The target was the ParE-like toxin of a type II ParDE toxin-antitoxin system from Paenibacillus.

Target sequence: MTNNRYTVLWSSHARVSLAHMQTFKVDPMNVFRRSKSILSSEPDNKAYGISDFPGFSFNGYAWTLVGNVVIVYKVDAAMHNVYVDACYFANSGNAHHIFWGIDPDEE

Starting nanobody, numbered sequentially along the chain: EVQLVESGGGLVQPGGSLRLSCAASGFTSRSYTDSWVRQAPGKGLEWIGRINSFGDTNYNPSLESLVTISRDNSKNTLYLQMNSLRAEDTATYYCARLIAIFIPGGALLKLYWGQGTTVTVSS

Predicted structure:
């Protein structure tokens, strides 16, 4: 039996943000499902970076990319939880094709 | 002003090893991830792996046993170690950096490429 799986918990605020991205032709359920699949194992290794930008409310959080959506999350290793507290639409252009080691099949 | 410069390419015999470097300069953001990508003649881009700002690595499963990515933060330099090279590893190798900028209501992604360095594996 593996003990490595994390529970991925989206805040209500982050879920509302994701739903609003339908205006950018983002399928919120697809992003939601894929983010949980991706981040439930080795969530620290899935990070593209740690947010560190003046005035950003979620500095110190990890971030990753699912299609054109930046997922901002924090890992609690002791509780085996991943907290997704923000997400943002980012017109990534071709970036997902170049950094696609996690989930490259979304356009 | 910002720049990525690959180096270390050249001719190497089959079975040999080679270490490529990617020197980064002019970057001020610490919210980024770096990647190595290669393109063999007449082929598409192939992702090799990435290293995040903490030093955590993730690799293309088909190459994982042959390559190692590392970074020296004091030199702001990314490395790709390749072992047991074969003719099919002949390619132009690129480093790339993806930076995220978080603004009210959104995020901006900026992608930077190096010019590439060519590796030829041949007798």
């Amino acid at each position: 039996m593996t003990n490595n799986r994390y529970t991925v918990l989206w805040s209500s605020h982050a879920r509302v943000s994701l739903a609003h991205m339908q205006t950018f032709k983002v399928d919120p359920m697809n992003v939601f499902r894929r983010s949980k699949s991706i981040l439930s194992s080795e969530p620290d290794n899935k990070a593209y970076g740690i947010s560190d930008f003046p005035g950003f409310s979620f500095n110190g959080y990890a971030w990753t990319l699912v299609g054109n959506v930046v997922i901002v999350y924090k890992v609690d290793a002791a509780m085996h939880n991943v907290y997704v507290d923000a997400c943002y639409f980012a017109n990534s252009g071709n970036a997902h094709h170049i950094f696609w080691g996690i989930d490259p099949d979304e356009e | 002003e910002v720049q990525l410069v690959e180096s270390g390419g050249g001719l190497v015999q089959p079975g040999g090893s080679l270490r490529l470097s990617c020197a980064a300069s002019g970057f001020t953001s610490r919210s980024y991830t770096d990647s190595w990508v290669r393109q063999a003649p007449g082929k598409g881009l192939e992702w090799i792996g990435r290293i995040n700002s903490f030093g955590d690595t993730n690799y293309n499963p088909s190459l994982e046993s042959l390559v190692t990515i590392s970074r020296d933060n004091s030199k702001n330099t990314l490395y790709l170690q390749m072992n047991s090279l074969r003719a099919e590893d002949t390619a132009t190798y690129y480093c790339a950096r993806l930076i995220a900028i978080f603004i009210p209501g959104g995020a901006l992604l900026k992608l930077y490429w190096g010019q590439g360095t060519t590796v030829t594996v041949s007798s």

All structures and effects on binding described here were computational predictions, not measurements.

The sequence containing F54L was predicted to bind about as tightly as the starting nanobody. In CDR2, the phenylalanine had rested against target I50, and leucine did the same, suggesting that this hydrophobic contact did not need a ring. The starting sequence remained the working design.

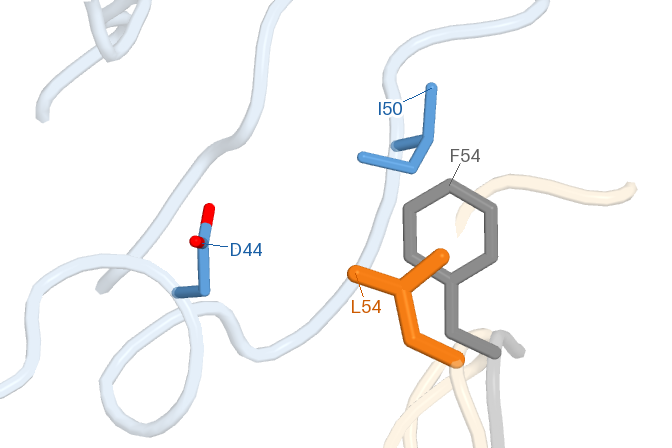
F54L beside target D44 and I50, with the old side chain gray, the new one orange and target residues blue. Each close-up shows one of several predicted models, with close polar atoms joined by dashes; the discussion ignores those that don't recur across predictions.

The predicted effect of R50M+F102M on binding was strongly negative. R50 in CDR2 had lain against target Y48 and I102, while F102 in CDR3 sat among target S51, F56, W63, V70 and Y88. The mutant could not be placed reliably on the target. Methionine offers neither arginine's charge nor phenylalanine's flat face, so either loss could have been responsible.

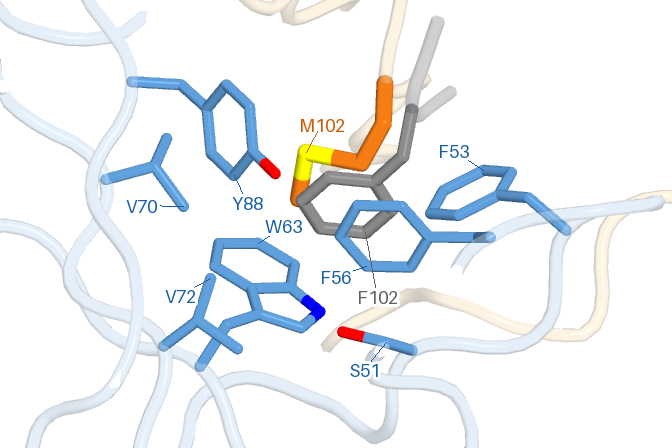
F102M among target F53, F56, W63, V70 and Y88.

The computed effect of N52S+F54V was neutral. Binder N52 had hydrogen-bonded to the backbone of target A47 and leaned on Y48; serine only grazed them, and the valine scarcely reached target I50. This part of CDR2 apparently tolerated shorter side chains, but the pair was not kept.

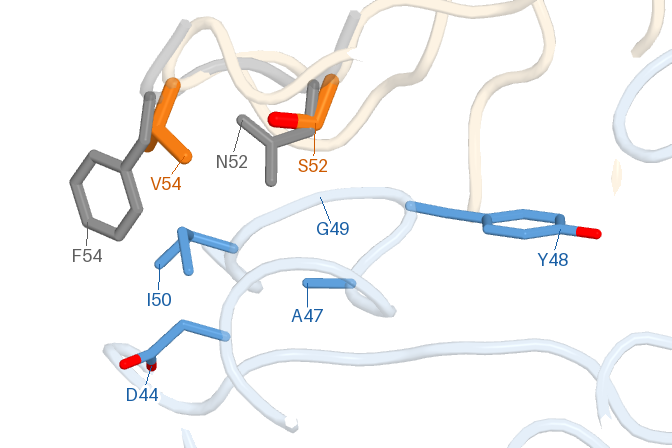
N52S+F54V near target A47, Y48 and I50.

With R50L+A100L, the modelled complex seemed more loosely bound. The mutations removed the arginine beside target Y48 and I102 and enlarged a CDR3 alanine that touched target W63. No dependable pose emerged, so lost polarity and crowding against the tryptophan both remained possible explanations.

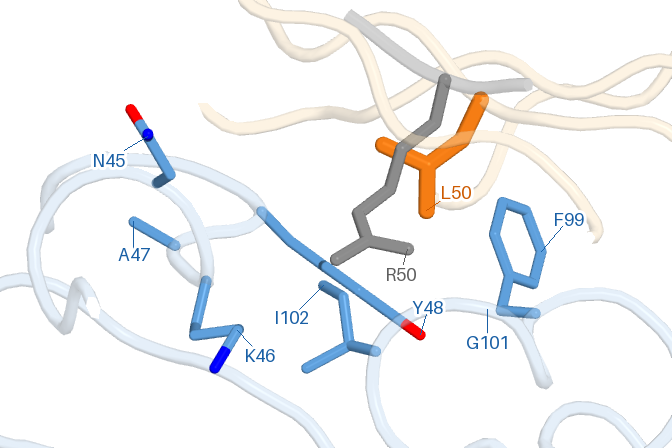
R50L near target N45, Y48, F99 and I102.

A design carrying S53A+D56S was expected only to match the working design, which stayed unchanged. In CDR2, residue 53 remained at the fringe of target Y48 and G49, and S56 preserved the contact with target N45, which evidently needed no negative charge. Elsewhere, binder R50 picked up target W100, while binder L111 lost target I98.

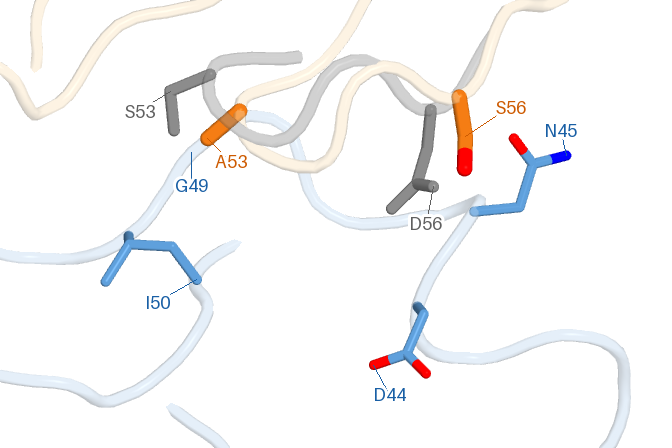
S53A+D56S with target D44, N45, G49 and I50.

The prediction for N52I+F102P was impaired binding, with no trustworthy pose to inspect. An isoleucine side chain cannot make asparagine's hydrogen bond to target A47, although serine had given that up without apparent cost. Proline removed the ring from the target pocket around W63 and Y88 and may also have bent CDR3, but the two mutations were not separated.

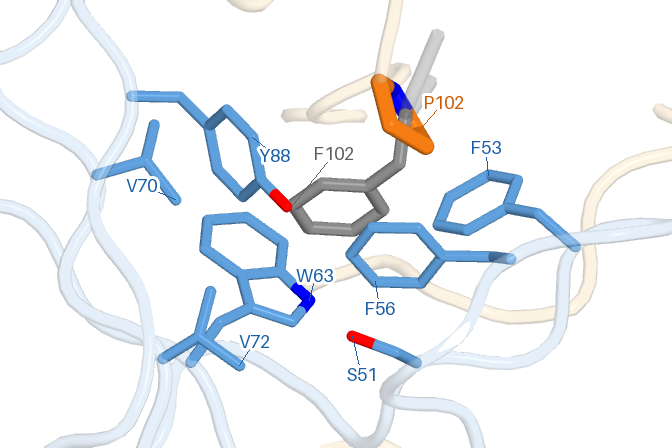
F102P among target F56, W63, V70 and Y88.

The sequence containing T33W was predicted to bind more loosely. T33 in CDR1 had made a backbone-to-backbone hydrogen bond with target Y48 and nestled against both Y48 and F99. The mutant's placement was uncertain, but an indole was probably too large for a site where the two main chains came so close.

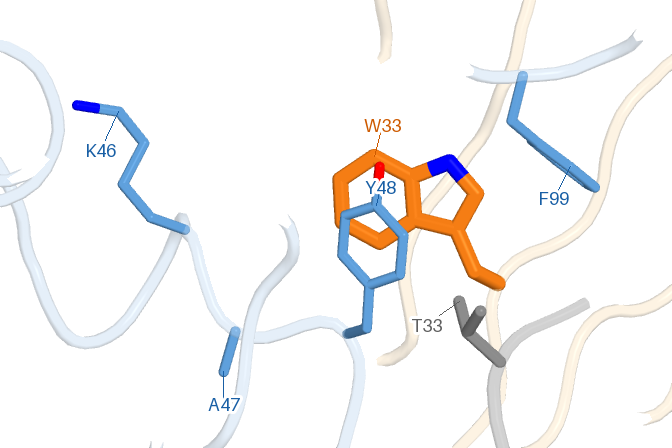
T33W beside target Y48 and F99.

The computed effect of R50T+D56E was negative. These CDR2 residues had contacted target Y48 and I102, and target N45, respectively; their replacements yielded no reliable complex. Every design lacking binder R50 had now fared worse, hinting that its long, charged side chain mattered, though a second mutation had always come along.

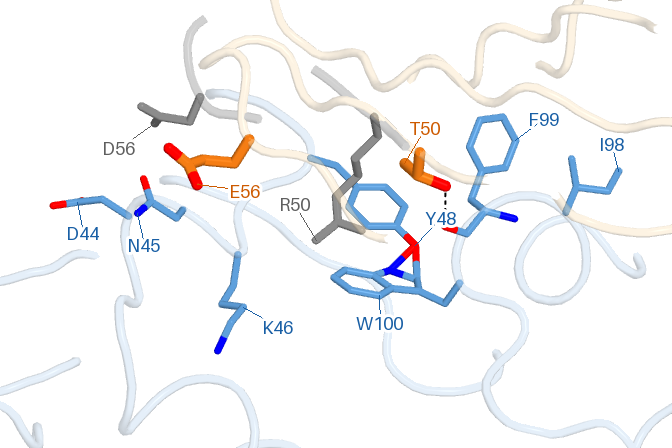
R50T+D56E near target D44, N45, Y48 and W100.

The modelled effect of D56N+I101V was neutral, and neither mutation was adopted. Binder N56 only brushed target D44 and N45, while valine in CDR3 maintained isoleucine's contact with target F53, as might be expected of a similar branched side chain. Binder L111 again slipped away from target I98 without an evident penalty.

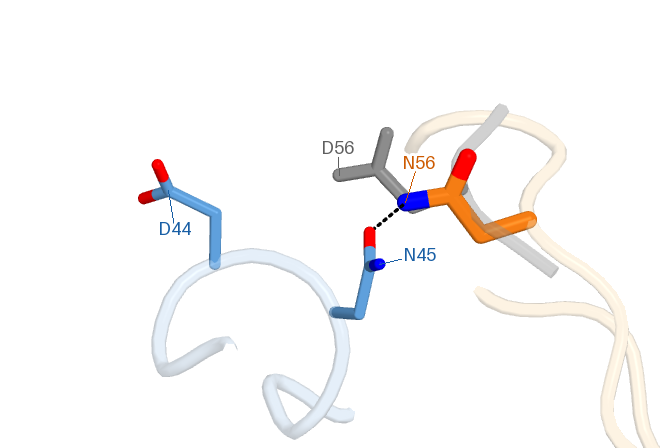
D56N beside target D44 and N45.

With R97Y+A107V, the predicted complex seemed more tightly bound, and this CDR3 double mutant became the working design. Valine kept alanine's partners, target V70 and Y88, and plausibly filled that hydrophobic patch better. Residue 97 hardly reached target F99 as either arginine or tyrosine. Farther off, framework W47 gained contact with target F99, and binder R50 traded its packing on target Y48 for hydrogen bonds to the side chain and backbone of target N45. Neither mutation could be credited alone.

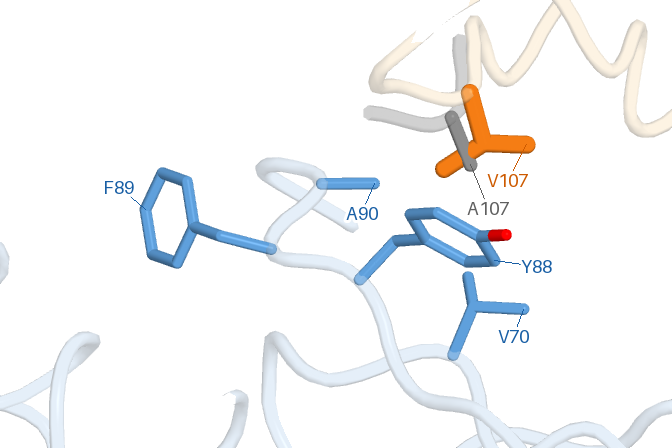
A107V beside target V70, Y88 and A90.

A design carrying S53A+Y97R was expected to be a poorer binder than the new working design. Alanine lost the serine's contact with target G49, and the restored arginine still only skimmed target F99. Binder R50 returned to target Y48, giving up hydrogen bonds to target N45 and A47. Since S53A had been tolerated in an earlier pair, Y97 may have been helping indirectly, but its own contacts did not explain how.

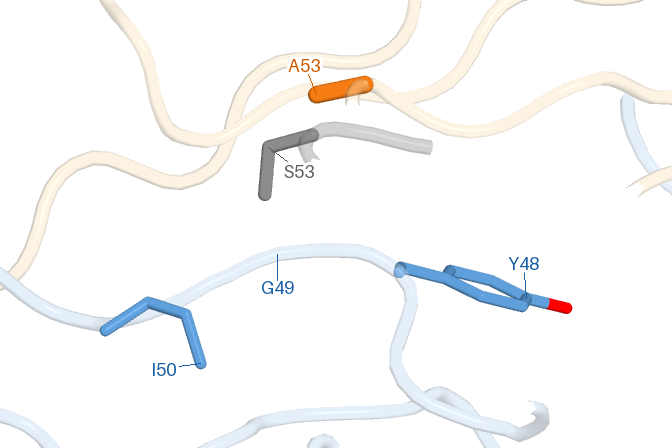
S53A near target Y48, G49 and I50.

The prediction for F54L+I101E was improved binding, and both mutations were carried forward. Leucine stayed on target I50 but let go of A47. Glutamate still lay against target F53, presumably through its methylene groups, and binder I103 now joined it there. F54L alone had been neutral, which pointed toward the glutamate or the combination, although the background had since changed.

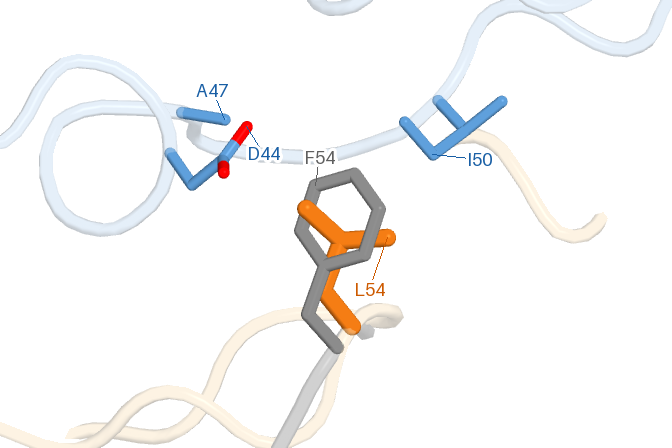
F54L with target D44, A47 and I50.

The sequence containing T33R was predicted to bind far more loosely. Threonine had still been tucked against target Y48 and F99, and with arginine no convincing pose was found. Two chemically different large residues had now each been harmful here alone, so limited room was the simplest reading, perhaps compounded by burying a charge.

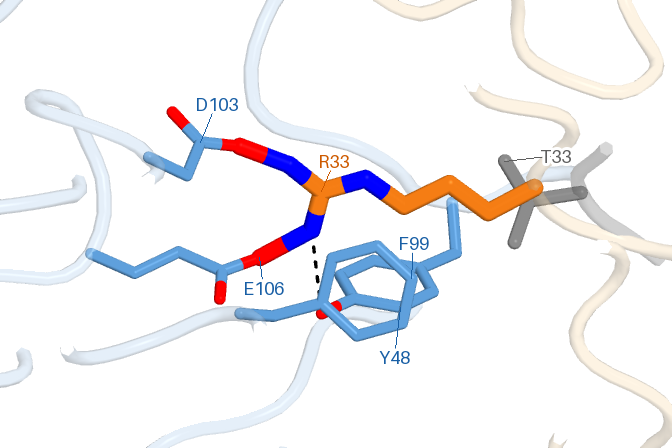
T33R with target Y48, F99, D103 and E106.

The computed effect of L98M+F102L, both in CDR3, was strongly negative. Methionine retained leucine's contacts with target Y48, W63 and F99. L102, however, reached only target F53 and F56, whereas the ring had spanned target S51, F56, W63, V70, V72 and Y88. The surroundings shifted too: binder Y32 settled on target F53 and W63, binder S31 lost its hydrogen bond to W63, and binder E101 left F53. A poorly filled aromatic pocket was the likelier cause, though L98M could not be cleared.

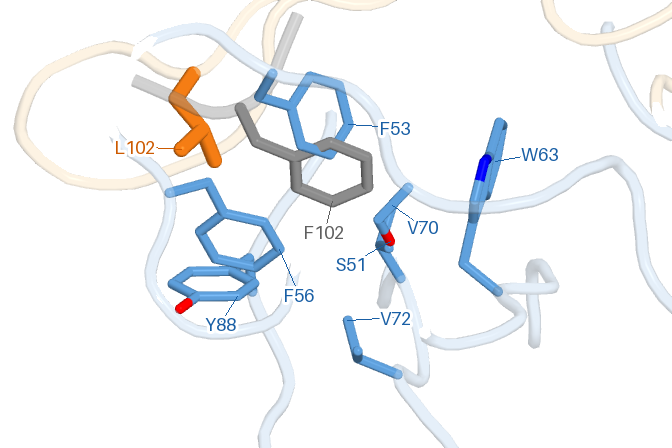
F102L among target F53, F56, W63, V70, V72 and Y88.

The predicted effect of D56F was favorable, and it entered the working design. Aspartate had contacted target N45, whereas phenylalanine covered both D44 and N45. The gain may have come from a broader packing surface; simply removing a negative charge near target D44 seemed insufficient, since the earlier pairs containing serine or asparagine here had been neutral. The improvement came even though binder N58 lost a hydrogen bond to target N45 and binder L109 lost touch with target S92.

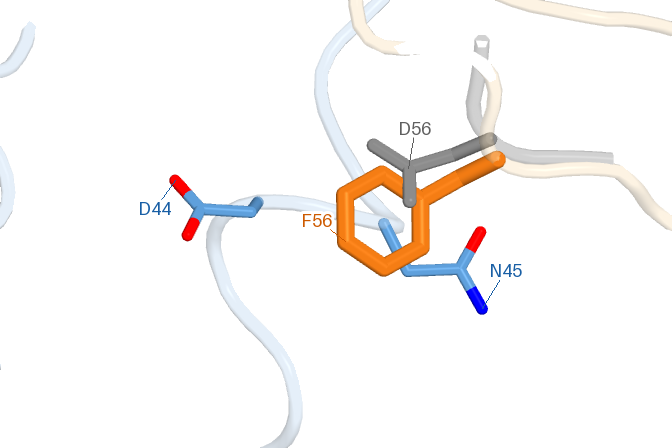
D56F beside target D44 and N45.

With L54Y+L111R, the modelled complex seemed much more loosely bound. Tyrosine added target A47 and A62 to leucine's contacts with D44 and I50. In CDR3, however, arginine abandoned target I98 and F99 and made only glancing contact with target N94, H96 and W100. Binder S35 lost its hydrogen bond to the target I98 backbone, and binder R50 and N58 came off target W100. A charge at this hydrophobic patch probably outweighed anything the tyrosine offered, though neither mutation was tested alone.

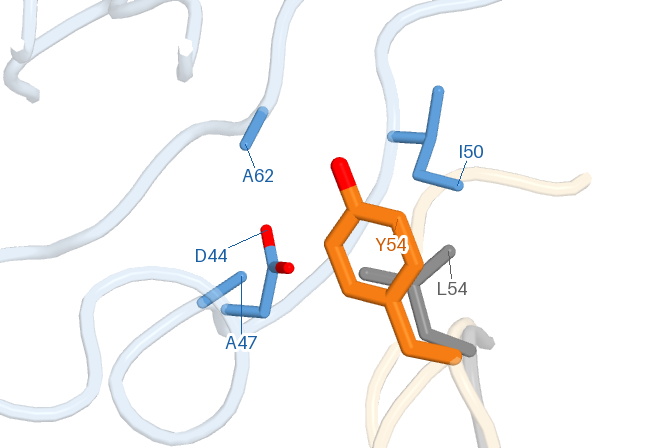
L54Y with target D44, A47, I50 and A62.

A design carrying N52F+F56S was expected to fall far short of the working design and could not be positioned with confidence. Binder N52 had been hydrogen-bonding to the backbone of target D44 and A47, which a phenyl ring cannot do, and serine removed the ring lying over target D44 and N45. Serine had earlier been tolerated at each position, so bulk at 52 was a reasonable suspect, alongside the loss of binder F56.

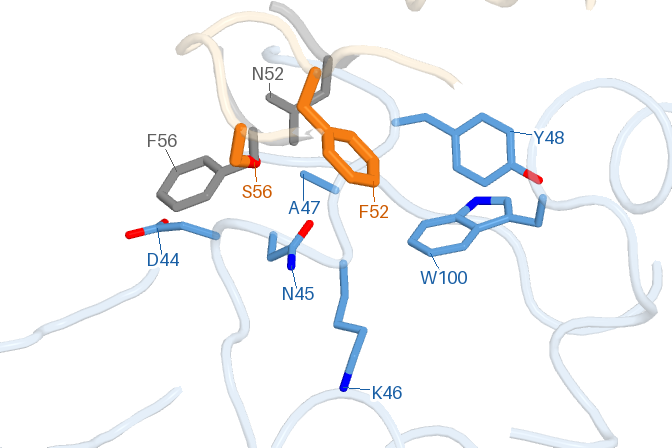
N52F+F56S laid onto the earlier design's pose, near target D44, N45, A47 and Y48.

The best design overall carried F54L+D56F+R97Y+I101E+A107V. It was predicted to bind far better than the starting nanobody, and its interface was modelled with confidence.

Final sequence: EVQLVESGGGLVQPGGSLRLSCAASGFTSRSYTDSWVRQAPGKGLEWIGRINSLGFTNYNPSLESLVTISRDNSKNTLYLQMNSLRAEDTATYYCAYLIAEFIPGGVLLKLYWGQGTTVTVSS

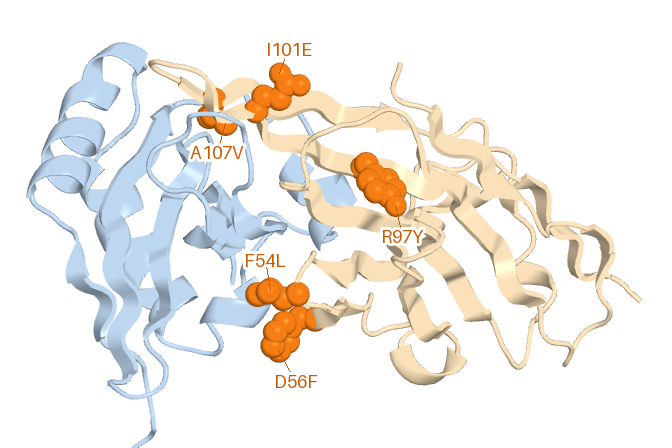
The whole final complex, with the target pale blue, the binder pale orange and side chains that differ from the start as orange spheres.

Taken together, the predictions favored a largely hydrophobic CDR3 against this aromatic-rich target. Binder F102 occupied the pocket around target F56, W63 and Y88, with binder V107 and L109 alongside on target V70. Binder L98 bridged target Y48, W63 and F99, while binder L111 and the framework tryptophans W47 and W113 gathered around target I98 and F99. Tyrosine at binder 97, glutamate at 101 and valine at 107 were favored, but only as members of pairs.

In the binder's other loops, the predictions favored a compact threonine at 33, arginine at 50 and asparagine at 52 to hydrogen-bond with the target backbone, and phenylalanine at 56 over target D44 and N45. Position 54 accepted several hydrophobic side chains. The clearest thing to avoid was a large residue at 33. On the less direct evidence of paired mutations, the predictions also argued against replacing R50 or F102, putting bulky hydrophobic residues at 52 or 100, and introducing a positive charge at 111.